# Reviewing a minibinder against a Flavobacterium protein disulfide-isomerase

The binder covers an acidic, serine-rich loop of Flavobacterium protein disulfide-isomerase, the helix that follows it, and the start of another helix nearby.

Target sequence: MIKKLLLSLSLLFIMSMHSQVVNWNNDISTAITASNKDKKPMLILFTDSNTSKGALNAQILNTLDFALWSRDNVILVKLDLTDDSSNEYLTRNLSLKKAFGVQELPEICFSKAGIRKEKITYQLIGKTGYKPGGVKSWITDATEILNRQQE

Starting minibinder, 93 residues: SELLKILKSIAKNAKDGEEVEFVYEGIEYIALVYKVKTKKGKELYVVLAYEKNDPDREIQFMIVIEEKDGEFEPVEDKEDYKEAREKAREKYQ

All structures and binding outcomes here come from computation, not experiment. Each candidate is compared with the baseline, the best design so far. Substitutions are always in the binder.

## The first helix and the central sheet

S1Y/Y24H/E51K has far lower predicted affinity. In the baseline, S1 hydrogen-bonds to target E88, Y24 does so to target D27 and Y89, and E51 only grazes target E118 and I120. The candidate cannot be placed reliably, and no single substitution can be blamed.

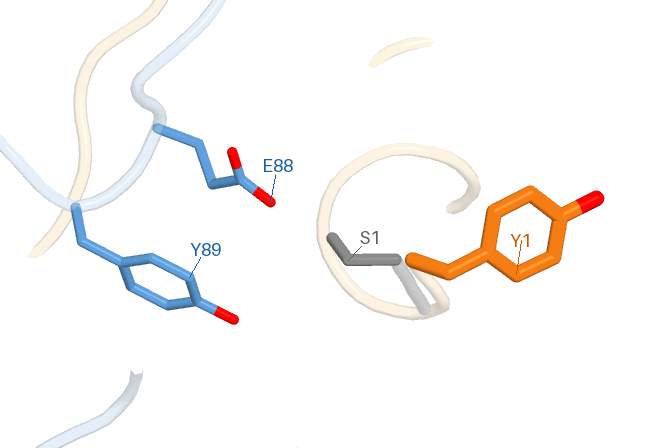
S1Y near target E88 and Y89, with the candidate overlaid on the earlier pose, the old side chain gray, the new one orange and target residues blue. Only one of the repeated predictions is pictured each time, with dashes for its possible hydrogen bonds; a bond that most other predictions lack is treated as absent in the text.

L4I, in the first helix, is expected to hurt. Isoleucine rests against target E88, which leucine only brushed, but binder I63 loses its own contact with E88. That exchange, or isoleucine's poorer fit to a helix, may explain the cost.

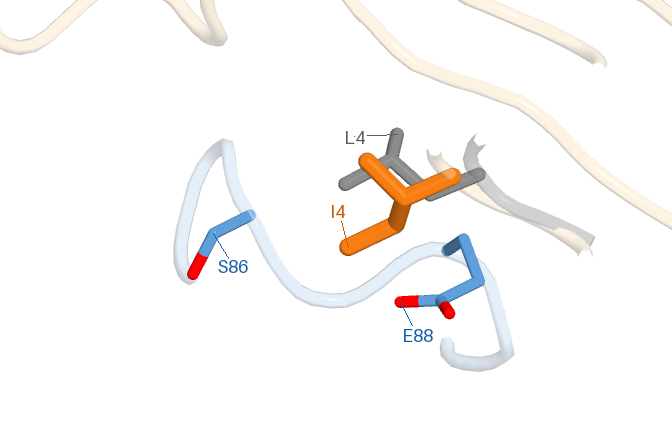
L4I beside target S86 and E88.

I65F outperforms the baseline in silico and is carried forward. Neither side chain at this fourth-strand position steadily touches the target, although binder I27 gains contact with target I115. The larger ring may act indirectly, through the binder's own packing.

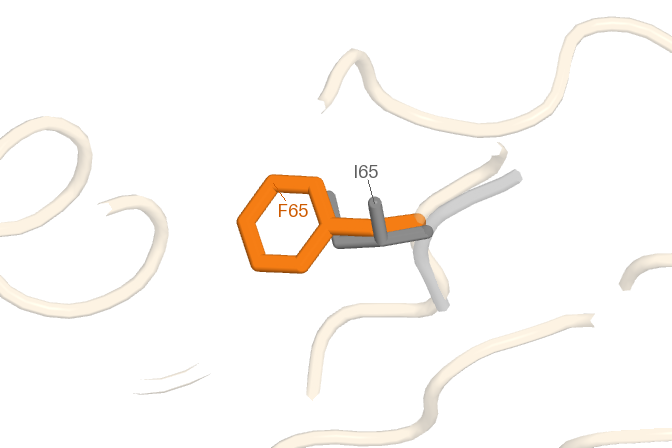
I65F, with no target residue close enough to draw.

F61Y/I63L/Y81E scores below the new baseline. On the fourth strand, Y61 adds a hydrogen bond to target R92 and L63 reaches target S86. In the second helix, however, E81 puts a negative charge beside target D83, where tyrosine made a hydrogen bond, and binder R85 loses its salt bridge to D83. Repulsion plausibly outweighs the gains, which include new salt bridges elsewhere.

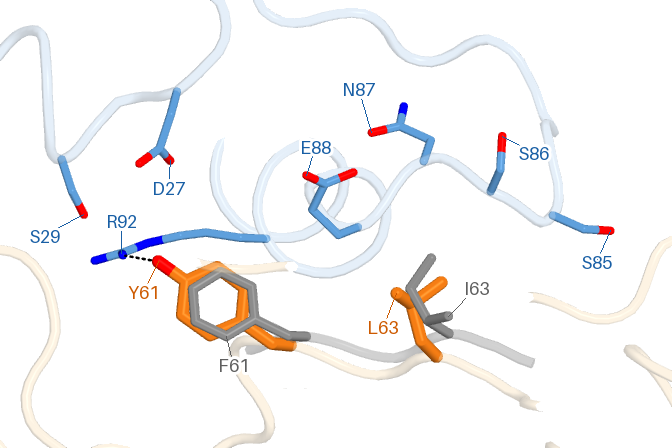
F61Y and I63L with target D27, S29, S85 to E88 and R92.

I63L alone leaves predicted affinity about level and is not kept. Leucine touches target S86 as well as E88, while binder I27 loses target I115. It therefore seems an unlikely cause of the previous decline.

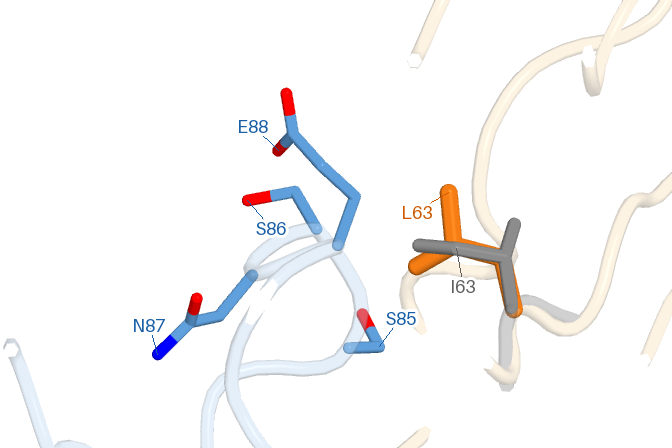
I63L against target S85 to E88.

## Around target D27 and D83

L4F/E25L/E58F is predicted to be severely damaging. It puts a bulky ring near target E88 and removes the hydrogen bonds from binder loop residues E25 and E58 to target T30 and S95, respectively. No dependable complex emerges to show which change matters.

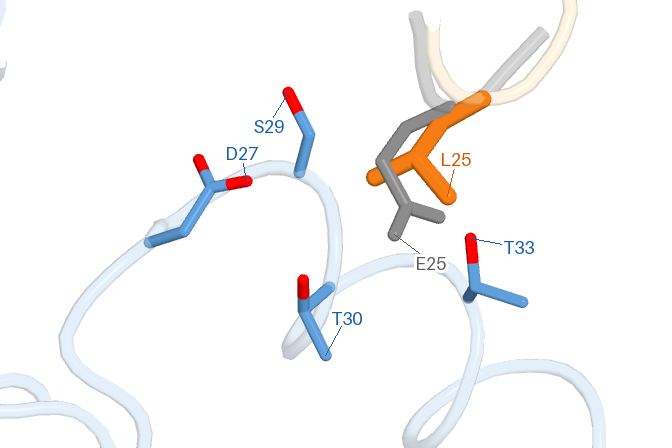
E25L near target D27, S29, T30 and T33.

Y24H/I63L/Y81R scores above the baseline and replaces it. H24, on the first strand, hydrogen-bonds to target Y89 as well as D27, and L63 again spans target S86 and E88. R81 forms a salt bridge with target D83, hydrogen-bonds to its backbone and lies along D84 and S85. Binder D56 also pairs with target K119. Arginine suits this acidic loop and I63L alone was neutral, but the credit cannot be divided with certainty.

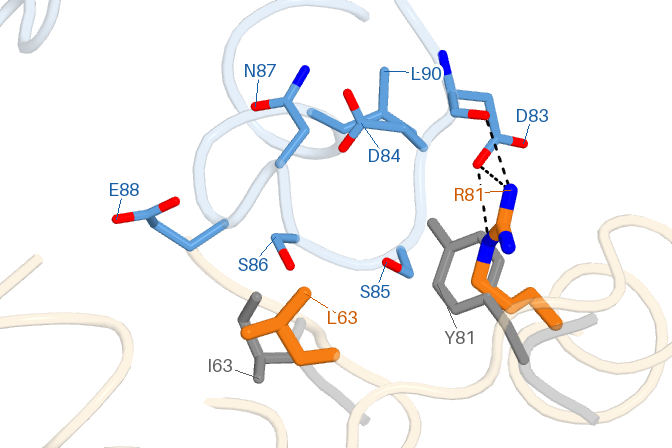
Y81R and I63L with target D83 to E88 and L90.

E25I is predicted to be tolerated, with no gain, so glutamate stays. Isoleucine removes the like charge beside target D27 and lies against D27, S29 and T30, but gives up the hydrogen bond to T30. These effects may cancel.

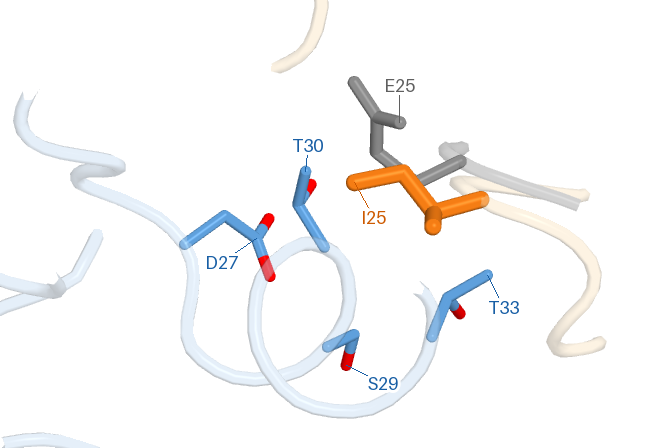
E25I beside target D27, S29, T30 and T33.

E76Y scores about level with the baseline and is set aside. This binder loop position trades a hydrogen bond to target S85 for a glancing contact, suggesting that the bond contributes little.

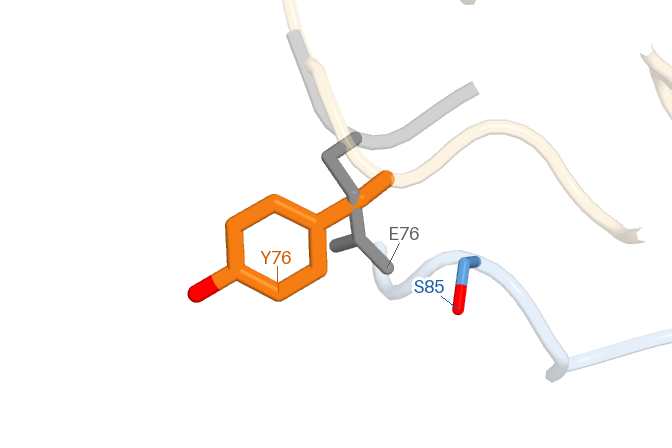
E76Y near target S85.

R81E underperforms in silico. Glutamate hydrogen-bonds to target S85, but replaces the salt bridge and backbone bond at target D83 with like-charge repulsion. The links from binder H24 to target Y89 and binder D56 to target K119 also disappear. This isolated substitution supports the inference that charge matters at 81, and echoes the earlier candidate containing Y81E.

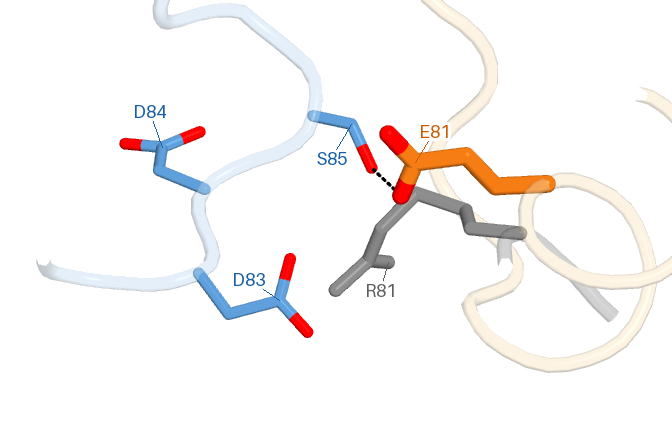
R81E facing target D83, D84 and S85.

## The target helix and its flanks

With Q60Y/F61N/E76H, predicted affinity is much lower. In the baseline, Q60 lies against target R92 and shares a backbone hydrogen bond with it, F61 nestles against target Y89 and R92, and E76 bonds to target S85. The candidate has no credible binding geometry. Since position 76 tolerated tyrosine, suspicion falls on the fourth-strand pair, though neither is tested alone.

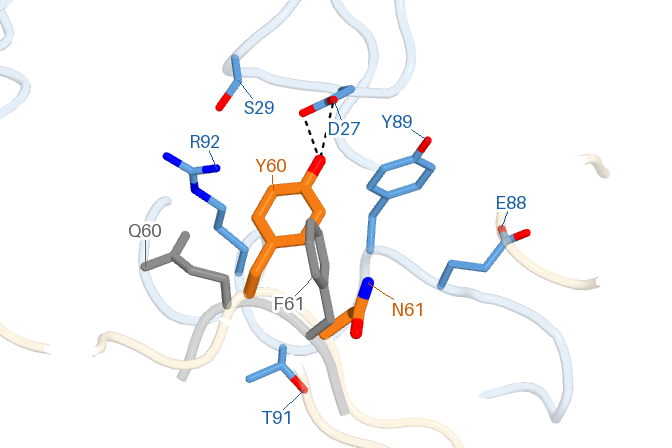
Q60Y and F61N with target D27, S29, E88, Y89, T91 and R92.

R89D, in the binder's second helix, is expected to hurt. Arginine only skims target T91 and aspartate makes no steady contact, so the contacts explain little. Adding negative charge near an acidic surface is one possible cause.

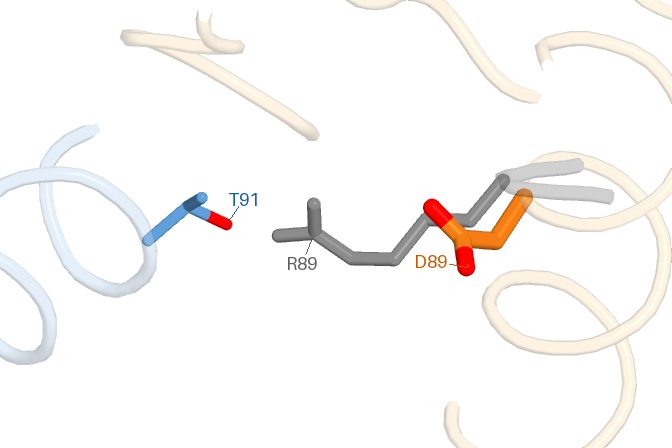
R89D near target T91.

E25H has higher predicted affinity and becomes the baseline. Histidine keeps the hydrogen bond to target T30 and replaces repulsion from target D27 with a hydrogen bond and close contact. Binder L4 also settles against target E88 and gains a backbone hydrogen bond to it. Because isoleucine removed the charge without benefit, the advantage probably requires polar bonding too.

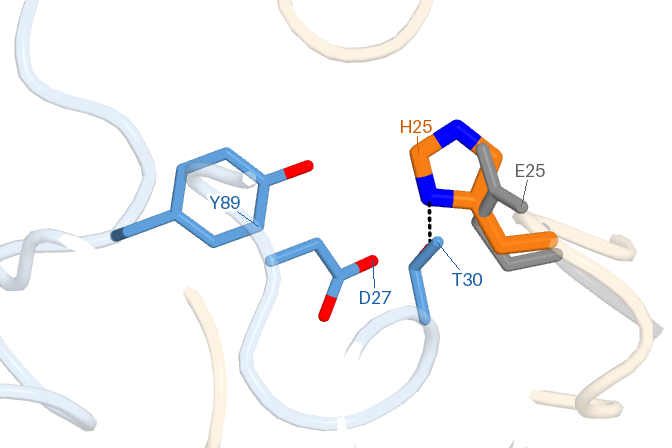
E25H with target D27, T30 and Y89.

M62T makes no appreciable difference in silico and is not adopted. On the fourth strand, threonine hydrogen-bonds to target T91 where methionine leaned against it. Either kind of contact appears to serve.

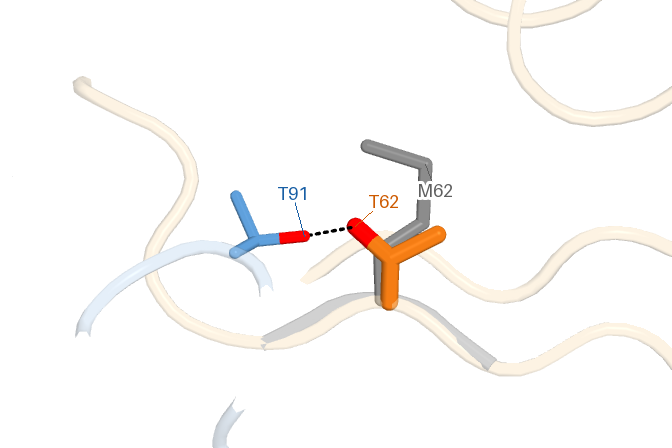
M62T beside target T91.

L63Q is predicted to be tolerated without improving on leucine, which stays. Glutamine exchanges contact with target S86 and E88 for a hydrogen bond to the backbone of target S85. Binder L4 loses its backbone bond to E88 and binder P74 loses S85, so the new bond may merely offset the losses.

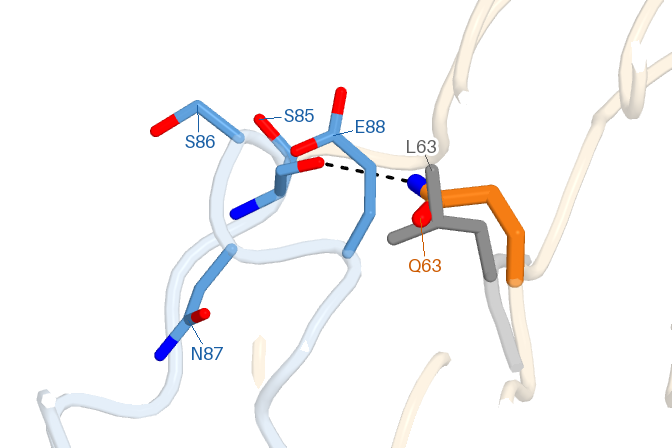
L63Q against target S85 to E88.

## What the target wants

The best design carries Y24H/E25H/I63L/I65F/Y81R. Its predicted affinity is far higher than that of the starting design, and its interface is modelled with confidence.

Final sequence: SELLKILKSIAKNAKDGEEVEFVHHGIEYIALVYKVKTKKGKELYVVLAYEKNDPDREIQFMLVFEEKDGEFEPVEDKEDRKEAREKAREKYQ

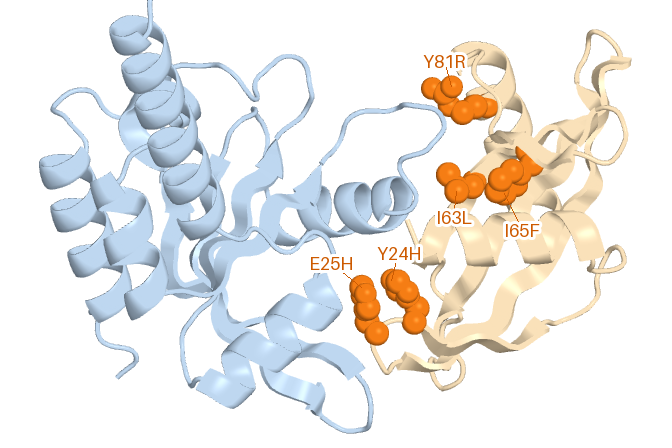
The final complex, with the target pale blue, the binder pale orange and side chains that differ from the start as orange spheres.

The predictions favor a binder that complements the target's aspartates. Target D83 is best met by positive side chains, here R81 and R85. Target D27 and T30 suit an uncharged hydrogen-bonding residue at 25, with histidine the best tried, while neighboring H24 bonds to target Y89.

Between these sites, the models favor retaining Q60 and aromatic F61 against target R92, and leucine at 4 beside target E88. Phenylalanine is preferred to isoleucine at 65, despite making no steady target contact. Positions 62, 63 and 76 accept both polar and hydrophobic side chains among those tried.

The changes to avoid, on this computed evidence, are acidic residues at 81 or 89 and isoleucine at 4. Replacing several hydrogen-bonding or aromatic contacts at once also looks risky, as such candidates repeatedly lose a reliable modelled fit.